The target is a thioesterase family protein from Brevibacillus thermoruber, shown here as a sequence that may be one domain of it. Thioesterases cut thioester bonds, such as those linking acyl groups to coenzyme A.

Target sequence: MSVRPIIRNARRKNSGILPNIPNEYSLSGGDSLYWKQDRRRERGAMGMQHLFDLVVRSTDIDVIGHVNNAKYLEYMEWARFDWMCQQGFTLEELKRRQIMPVVVSIQINYRKELRMLEQVQVRTSVVKIGEKSFVVRHELYNQRDERAADADVTMVMIDAVQRRSVPLPDDLARALADALPSGQASG

The binder is a minibinder of 68 residues, built mostly from helices.

Starting binder sequence: SESKFEEVFEARDDPDKLEELMEEMKDEDPLYEFLLEKFKEAKDSGNYAAMFAIAMNAGMAYEFFKSS

Structure prediction before any mutation:
Amino acid sequence: MSVRPIIRNARRKNSGILPNIPNEYSLSGGDSLYWKQDRRRERGAMGMQHLFDLVVRSTDIDVIGHVNNAKYLEYMEWARFDWMCQQGFTLEELKRRQIMPVVVSIQINYRKELRMLEQVQVRTSVVKIGEKSFVVRHELYNQRDERAADADVTMVMIDAVQRRSVPLPDDLARALADALPSGQASG
Amino acid sequence: SESKFEEVFEARDDPDKLEELMEEMKDEDPLYEFLLEKFKEAKDSGNYAAMFAIAMNAGMAYEFFKSS
């Protein structure tokens, strides 16, 4: 599998098997400012949600035509990576700082099947911020705005040299706080 | 010639193969030692979704840091 984990999905060309992708995906490299009004950041409850659009590919389905449950997790990972890149936390930057946020737990509910060529939106919000960890919530919606899955994912920041958990960098903690649904997200 | 991420995804129904892949990555970077520990905790507790998500996290990191 070509690891498309930065999720530079198909380049808005609807030619053959390539999926449509949001036109603004690569902006994280040039405009790594905090939340602003674009298609990837829309109103959730009172906080900001990251929106990540994709189209289910023929390679994502099982023999009976439904999306494999493991693929739901992959879509969520693509969304998390896109969101982190928008905040300036590219893999190059994480490598420079010798830190890595890692998944240590996930709780997922599968609610509806996804099928080939459906349009899927992953909505990601911040649920909880700890000193060394944070929890994000992913919700997958189909083109009919029906929720196909939702999950809470716990991430821990790891110092790759010392092999132990470390506090979230101040800039990441601020970006996470800005995304919380409370009125103090700008703190 | 498959990437580590592809190898992990192809082993999605085989926890023992996933553990083998995690052990292979462990010797390259201390991050993978930590991820292997968390992988085993999830596997032992029966949280197979978390087990697989941790393996995918490792496989993706492996490919990105290798190609930096």
């Amino acid at each position: 599998m070509s690891v498309r984990p930065i999720i530079r999905n198909a380049r808005r060309k609807n030619s053959g098997i390539l999926p449509n992708i949001p036109n603004e995906y690569s902006l994280s490299g040039g405009d790594s400012l905090y939340w602003k009004q674009d298609r990837r950041r829309e109103r959730g409850a009172m906080g900001m949600q990251h929106l990540f659009d994709l189209v289910v590919r023929s390679t994502d389905i099982d023999v009976i035509g439904h999306v494999n449950n493991a693929k739901y997790l992959e879509y969520m990972e693509w969304a998390r990576f896109d969101w982190m890149c928008q905040q300036g936390f590219t893999l190059e930057e994480l490598k420079r700082r010798q830190i890595m946020p890692v998944v240590v737990s996930i709780q997922i509910n599968y609610r509806k099947e996804l099928r080939m060529l459906e349009q899927v939106q992953v909505r990601t919000s911040v649920v909880k911020i700890g000193e060394k960890s944070f929890v994000v919530r992913h919700e997958l919606y189909n083109q009919r705005d029906e929720r196909a899955a939702d999950a809470d994912v716990t991430m821990v920041m790891i110092d790759a040299v010392q092999r132990r958990s470390v506090p979230l960098p101040d800039d990441l903690a601020r970006a996470l706080a800005d995304a919380l649904p409370s009125g103090q997200a700008s703190g | 010639s498959e990437s580590k991420f592809e190898e992990v995804f192809e082993a999605r129904d085989d926890p023992d193969k996933l553990e083998e892949l995690m052990e292979e990555m462990k010797d390259e970077d201390p991050l993978y030692e930590f991820l292997l520990e968390k992988f085993k905790e999830a596997k032992d507790s029966g949280n197979y979704a978390a087990m697989f998500a941790i393996a995918m996290n490792a496989g993706m990191a492996y490919e990105f840091f290798k190609s930096s």

What does the site offer? Target helices supply Ala70, Leu73 and Leu91, along with the charged Lys71, Glu74, Glu77 and Lys95. Target strands supply a greasy run that includes Met100, Val102, Val103, Val104 and Ile106, with Ile158 and Arg163 nearby. The binder meets this surface mainly with helices 3 and 4, helped by Phe9 on helix 1. Two binder asparagines, Asn47 and Asn57, use their side chains to hydrogen-bond the target's backbone at Ile106 and Val103.

Nobody has measured binding here: every structure and every effect below comes from a prediction model. Each round changes the template, meaning the best design so far.

Problem: The first round puts valine in place of Glu6 and tyrosine in place of Phe65. Glu6, on helix 1, has no steady target contact. Phe65, on helix 4, rests against the target's Met100. What does a hydroxyl do there?

Solution: The pair is predicted to be damaging, and the template stays as it is. The model finds no reliable placement for either new side chain. Tyrosine's added polarity may suit greasy Met100 poorly, but Val6 could share the blame.

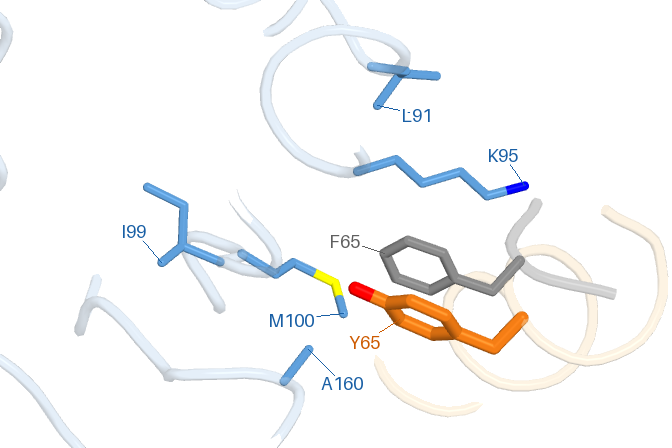
Tyrosine in place of the binder's Phe65, with the old side chain in gray, the new one in orange and target residues including Lys95, Met100 and Ala160 in blue. Dashes in these pictures mark polar contacts in a single prediction; the text counts only contacts that most of the models share.

Problem: Next come three substitutions: arginine in place of Leu31, methionine in place of Glu63 and methionine in place of Phe65. Leu31, on helix 3, touches the target's Ile158; Glu63 touches nothing steadily; Phe65 covers Met100. Can this corner take a charge?

Solution: Together they are predicted to be damaging, so the template is kept. None of the three settles into a trustworthy position. A likely factor is Arg31, which brings a charge to a spot where leucine met a greasy neighbor, though the round cannot separate the three.

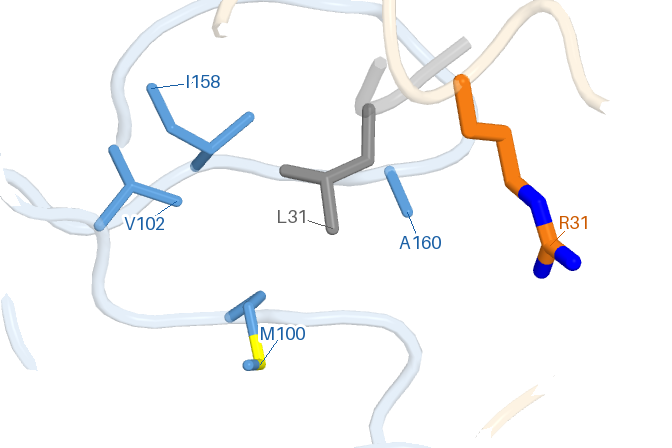
Arginine in place of the binder's Leu31, laid onto the earlier design's pose, near the target's Met100, Val102, Ile158 and Ala160.

Problem: This round places arginine at Leu35, arginine at Phe52 and valine at Ala53. In the template, Leu35 contacts the target's Val102, Phe52 covers Ala70 and Leu73, and Ala53 sits against Ile106. What becomes of these greasy contacts?

Solution: The trio is predicted to be damaging and is dropped. No new contact can be read with confidence. Two positive charges replacing two greasy side chains probably cost something, but the share of each substitution is unknown.

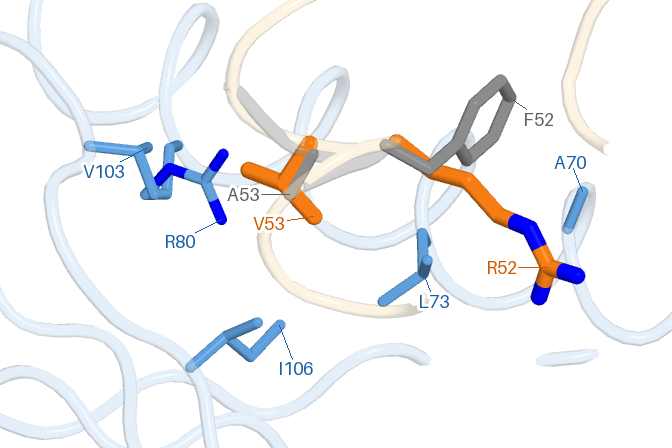
Arginine in place of Phe52 and valine in place of Ala53 on the binder, laid onto the earlier design's pose, near the target's Ala70, Leu73, Val103 and Ile106.

Problem: Now a single substitution, tryptophan in place of Phe52, which lies over the target's Ala70 and Leu73. Does a larger aromatic ring do the same job?

Solution: On its own, this substitution is predicted to be damaging, and Phe52 stays. The model gives tryptophan no dependable pose. Since it remains aromatic and mostly greasy, its extra size is the likelier trouble.

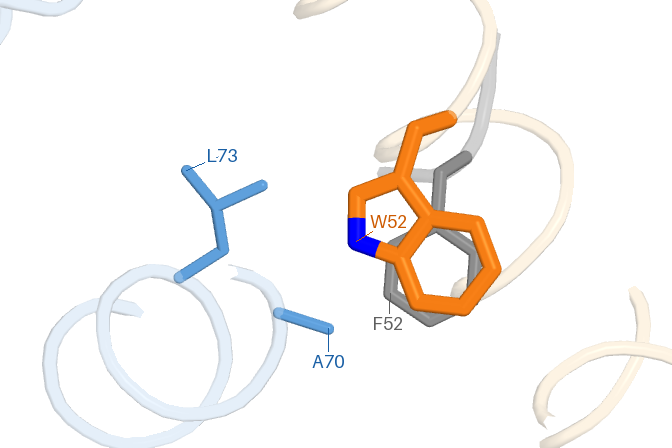
Tryptophan in place of the binder's Phe52, near the target's Ala70 and Leu73.

Problem: Three substitutions arrive together: tyrosine for Phe34, valine for Ala53 and tyrosine for Phe64. Phe34 touches the target's Val104 and Ile158, Ala53 touches Ile106, and Phe64 touches Leu91. Do the rings still work once they carry hydroxyls?

Solution: The combination is predicted to be damaging, leaving the template unchanged. Again the new side chains have no clear resting place. The added polarity against greasy neighbors is one plausible cause; the bulkier Val53 is another.

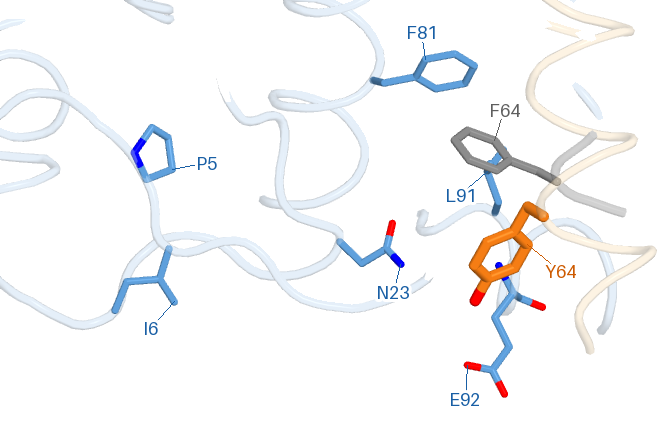
Tyrosine in place of the binder's Phe64, near target residues including Phe81, Leu91 and Glu92.

Problem: Leucine takes the place of Ala61, a small helix 4 residue that already meets the target's Met100. Is there room for more side chain?

Solution: Here the substitution is predicted to be advantageous, and Leu61 joins the template. It still rests on Met100, while the pose shifts and the binder's Met56 gains contact with Glu77. Leucine's larger greasy surface probably suits Met100 better than alanine's.

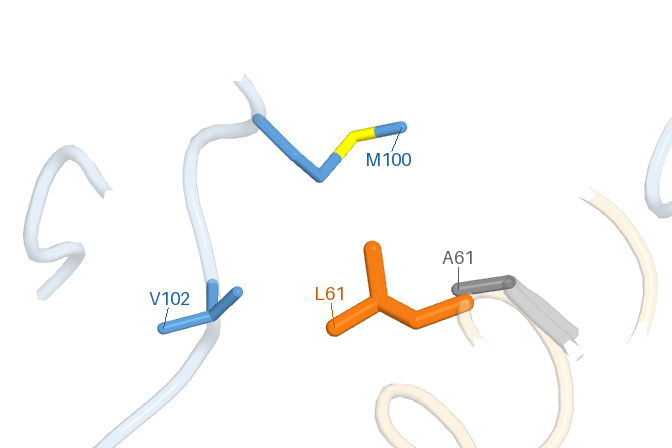
Leucine in place of the binder's Ala61, near the target's Met100 and Val102.

Problem: This round combines alanine for Glu6, aspartate for Arg12 and valine for Met60. Glu6 has no steady partner, Arg12 lies against the target's Ala70 from a loop, and Met60 reaches Ile17 and Phe81. Which of these matter?

Solution: As a set they are predicted to be strongly damaging, and none is kept. The interface can no longer be placed reliably. Asp12 reverses a charge and Val60 is shorter than methionine, so either may contribute.

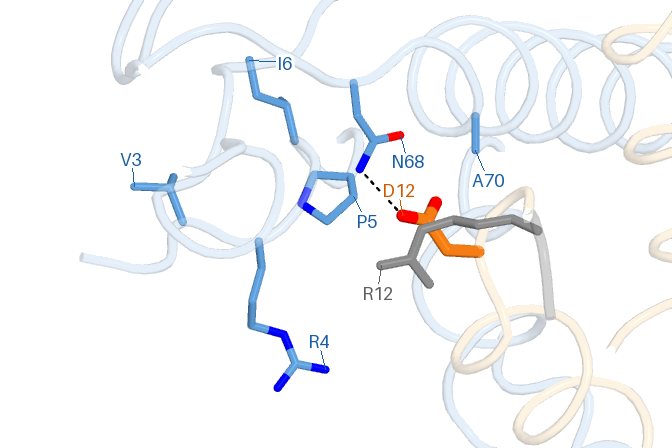
Aspartate in place of the binder's Arg12, near target residues including Arg4, Asn68 and Ala70.

Problem: Tyrosine replaces Phe9, arginine replaces Ala49 and tyrosine replaces Phe64. Phe9 covers the target's Ala70 and Lys71; Ala49 only grazes Leu73, Ile108 and Tyr110; Phe64 lies on Leu91 and Lys95. What happens when all three turn more polar?

Solution: The change is predicted to be strongly damaging, so the template holds. No dependable contacts replace the old ones. The long, charged Arg49 looks poorly matched to a place where alanine only brushes the target, yet the tyrosines cannot be cleared.

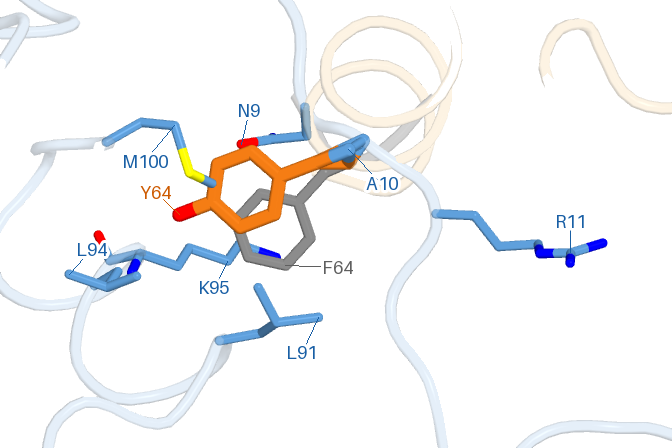
Tyrosine in place of the binder's Phe64, near target residues including Leu91, Leu94, Lys95 and Met100.

Problem: Leucine goes in alone for Phe65, which touches the target's Met100. Is a greasy side chain enough, or does the ring matter?

Solution: In this template the substitution is predicted to be strongly damaging, and Phe65 remains. Leu65 meets Ala160 instead, and the pose moves. Met60 gains Met100, but Phe52 loses Leu73, Ile54 loses Val103 and Met56 loses Glu77. The smaller leucine probably fills this spot less well.

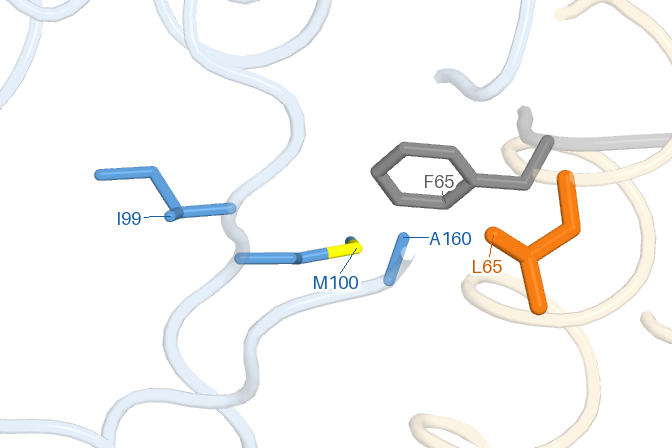
Leucine in place of the binder's Phe65, near the target's Ile99, Met100 and Ala160.

Problem: Two loop residues change: serine for Arg12 and glutamate for Asp29. Arg12 lies against the target's Ala70, and Asp29 forms a salt bridge with Arg163. Can a shorter side chain serve at one, and a longer acid at the other?

Solution: The pair is predicted to be strongly damaging and is not carried on. Neither replacement has a reliable pose. Serine gives up arginine's length and charge, a likely loss, whereas glutamate keeps its negative charge, so its part is harder to judge.

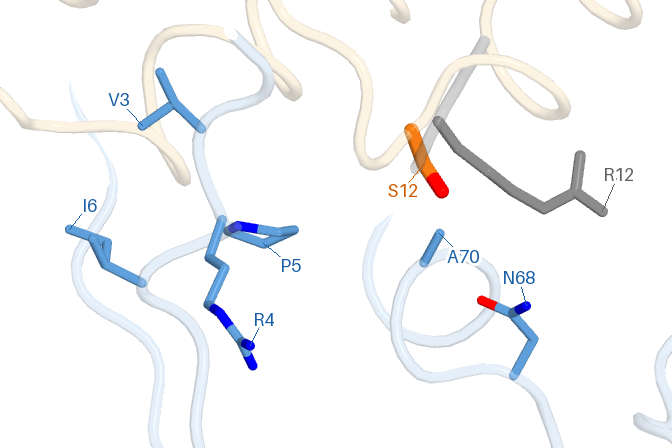
Serine in place of the binder's Arg12, near target residues including Arg4, Asn68 and Ala70.

Problem: Tyrosine replaces Leu31, which now touches the target's Arg163, and glutamine replaces Leu61, which covers Met100. How much polarity do these positions accept?

Solution: These two together are predicted to be strongly damaging, and both leucines stay. The new contacts are not resolved. Glutamine is polar where leucine met a greasy methionine, which may explain part of the loss; Tyr31 may explain the rest.

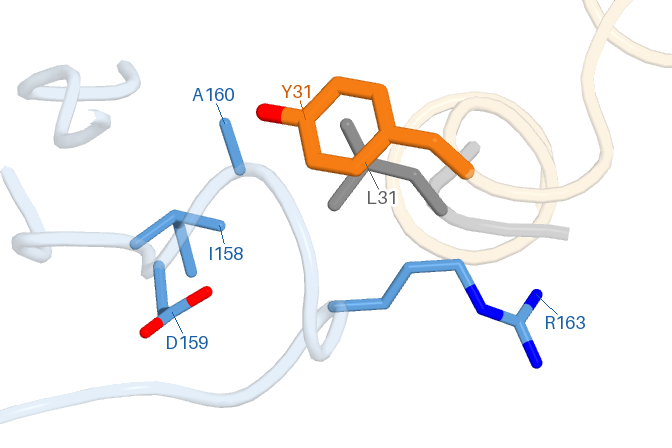
Tyrosine in place of the binder's Leu31, near the target's Ile158, Asp159, Ala160 and Arg163.

Problem: Tryptophan returns in place of Phe52, this time with Leu61 in the template. Phe52 still covers the target's Ala70 and Leu73. Does the new background change the answer?

Solution: It does not: the substitution is predicted to be strongly damaging, and Phe52 is retained. Tryptophan again lacks a confident position. Excess size remains the simplest inference.

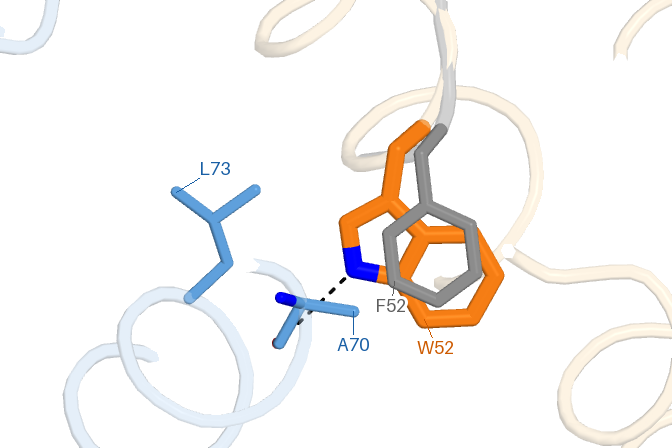
Tryptophan in place of the binder's Phe52 with Leu61 in the template, near the target's Ala70 and Leu73.

Problem: Histidine replaces Lys38 and serine replaces Ala50. Lys38 lies along the target's Val104, and Ala50 sits against Ile106. What can a small hydroxyl do beside a strand?

Solution: The pair is predicted to be strongly advantageous, and both enter the template. His38 keeps its contact with Val104. The side chain of Ser50 hydrogen-bonds the target's backbone at Ile106, while Asn47 loses its own bond there; the backbone of Asn57 gains one to Glu77. Serine's new polar contact may help, but the credit is shared.

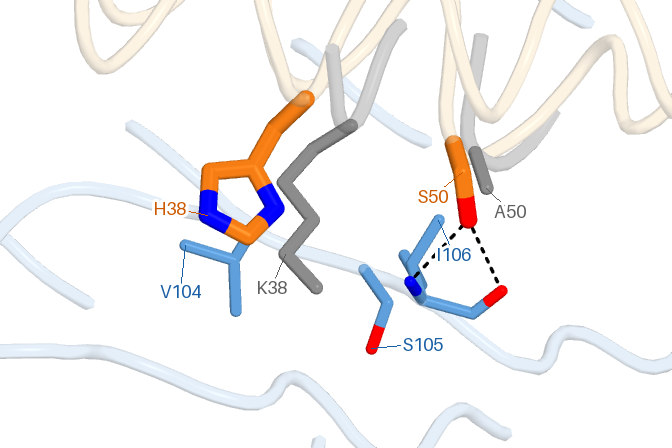
Serine in place of Ala50 and histidine in place of Lys38 on the binder, near the target's Val104, Ser105 and Ile106.

Problem: Serine replaces Asn57, and leucine replaces Phe65 once more. Asn57 bonds to the target's Glu77 and to the backbone of Val103; Phe65 covers Lys95 and Met100. Does leucine fare differently in this company?

Solution: This time the round is predicted to be advantageous, and both substitutions are kept. Ser57 holds the backbone bond at Val103 and touches Val102 and Val103, but gives up Glu77. Leu65 merely brushes Ala160. Elsewhere, Leu31 trades Met100 and Ala160 for Ile158, Pro30 leaves Arg163, Asn47 regains its bond at Ile106 and Phe64 reaches Leu94. The smaller serine may sit more easily beside the valines, though the contacts do not settle which substitution helps.

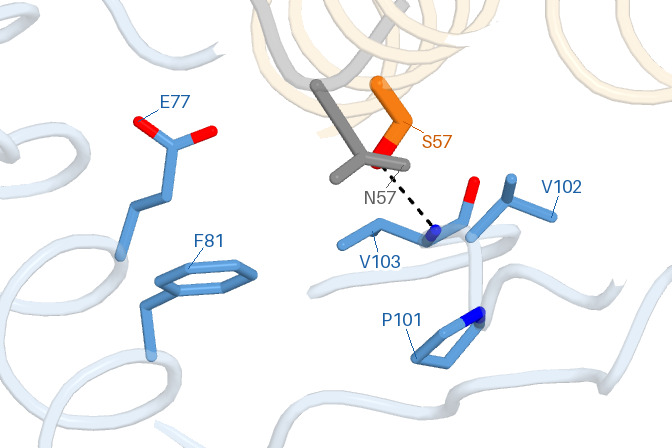
Serine in place of the binder's Asn57, near target residues including Glu77, Val102 and Val103.

Problem: Glycine replaces Ala53, which grazes the target's Val103 and Ile106, and methionine replaces Phe64, which covers Leu94, Lys95, Ile99 and Met100. Does position 64 need a ring?

Solution: The round is predicted to be tolerated, with no clear gain, so the template does not change. Gly53 grazes the same residues, and Met64 keeps all but Ile99. Leu31 swaps Ile158 for Ala160, while Ala49 picks up Leu73 and Ile106. Methionine is also large and greasy, which may be why little is lost.

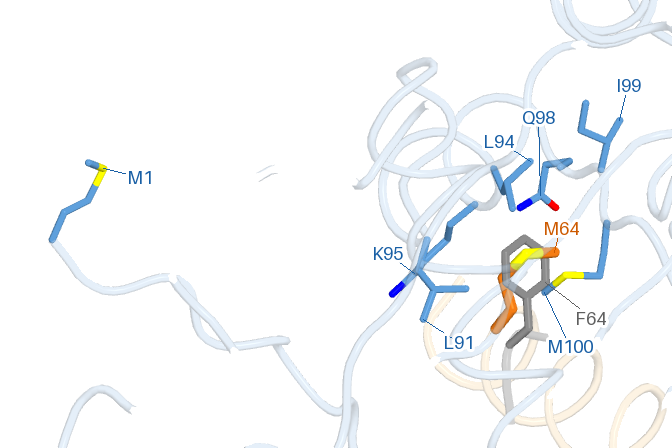
Methionine in place of the binder's Phe64, near target residues including Leu94, Lys95, Ile99 and Met100.

Problem: On helix 3, isoleucine replaces Tyr32 and tyrosine replaces Leu36; neither old residue holds a steady target contact. On helix 4, arginine replaces Met56, which only brushes the target's Glu77. Where might an effect come from?

Solution: The trio is predicted to be advantageous, and all three are carried forward. Arg56 forms salt bridges with Glu74 and Glu77, while Ile32 and Tyr36 still lack steady target contacts. Ala49 gains Leu73, Phe64 gains Gln98 and Leu65 gains Ala160; the backbone of Ser67 loses its bond to Lys95. Opposite charges make Arg56 a natural candidate for the benefit, but it is not isolated.

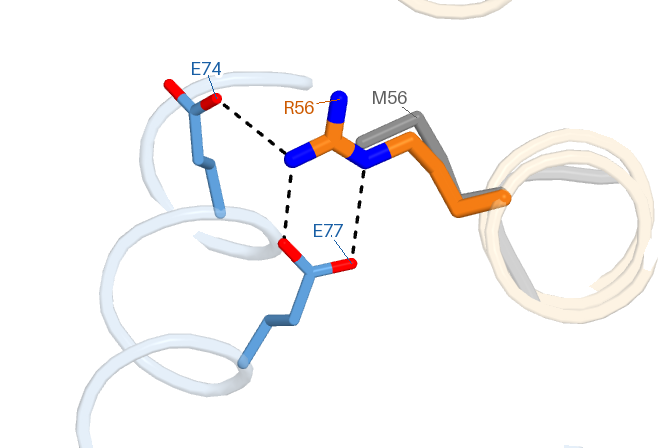
Arginine in place of the binder's Met56, near the target's Glu74 and Glu77.

Problem: Alanine goes back in for Ser50, whose side chain hydrogen-bonds the target's backbone at Ile106. How much does that bond matter?

Solution: Very little, it seems: the substitution is predicted to be tolerated, about level with the template, which keeps Ser50. Ala50 barely reaches Ile106. Alanine cannot make the side-chain bond, so that bond is probably not essential in this background.

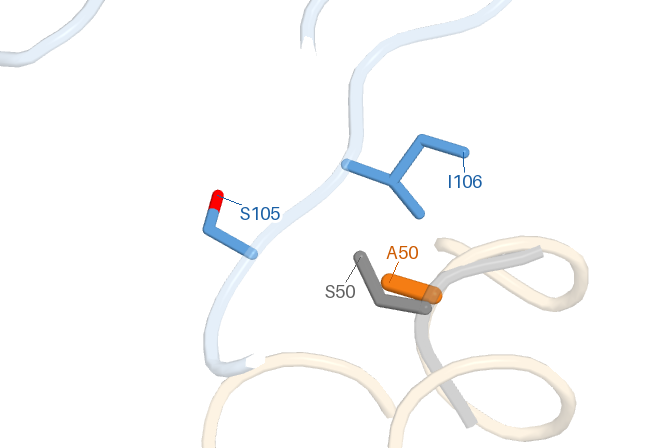
Alanine in place of the binder's Ser50, near the target's Ser105 and Ile106.

Problem: Leucine replaces Ala49, which touches the target's Leu73, and phenylalanine replaces Leu61, which covers Met100 and Val102. Does more greasy bulk mean a better fit?

Solution: The pair is predicted to be strongly damaging, and the template stands. Leu49 touches Leu73 and Ile108, and Phe61 touches Met100 and Ile158. Yet Phe5 loses Glu77, Phe9 loses Glu74 and Arg56 loses its bridge to Glu74. The added bulk may disturb the wider fit, whichever residue is responsible.

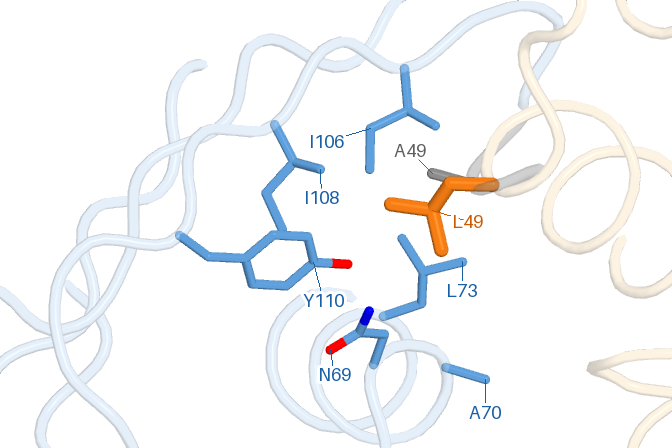
Leucine in place of the binder's Ala49, near target residues including Leu73, Ile106, Ile108 and Tyr110.

The best design is therefore the template from the round that brought in Arg56. It differs from the start by Ile32, Tyr36, His38, Ser50, Arg56, Ser57, Leu61 and Leu65, and is predicted to be strongly advantageous over it.

Final binder sequence: SESKFEEVFEARDDPDKLEELMEEMKDEDPLIEFLYEHFKEAKDSGNYASMFAIARSAGMLYEFLKSS

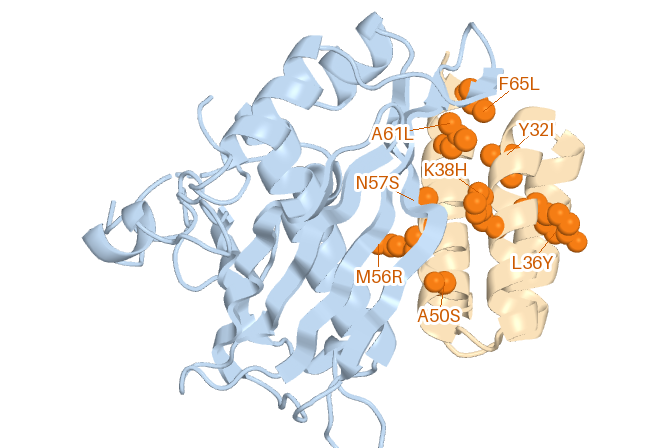
The whole final complex, with the target in pale blue, the binder in pale orange and the side chains that differ from the start as orange spheres.

What does this target want from a binder? The predictions favor a greasy core on helices 3 and 4. Position 52 wants phenylalanine over the target's Ala70 and Leu73; tryptophan fails there twice, alone each time. Position 61 favors leucine over alanine, while glutamine and phenylalanine fare badly in mixed rounds. Positions 31, 34, 35 and 64 carry greasy contacts, and every polar or charged replacement sits in a damaging round; methionine at 64 is tolerated alongside Gly53.

Charge appears useful where it has a partner. Arg56 faces Glu74 and Glu77, and Asp29 pairs with Arg163, though neither effect is isolated. Arg12 is best left alone, since both rounds that replace it are strongly damaging.

Near the strands, small side chains look safest. Ala49 appears in damaging rounds when enlarged, as does Ala53 when it becomes valine. Serine at 57 keeps a bond to the target's backbone at Val103, and position 50 accepts serine or alanine. Leu65 depends on context: damaging alone in an earlier template, it belongs to an advantageous round with Ser57. So the predictions favor matching size and polarity position by position, and avoiding both stray charge on the greasy surface and bulk for its own sake.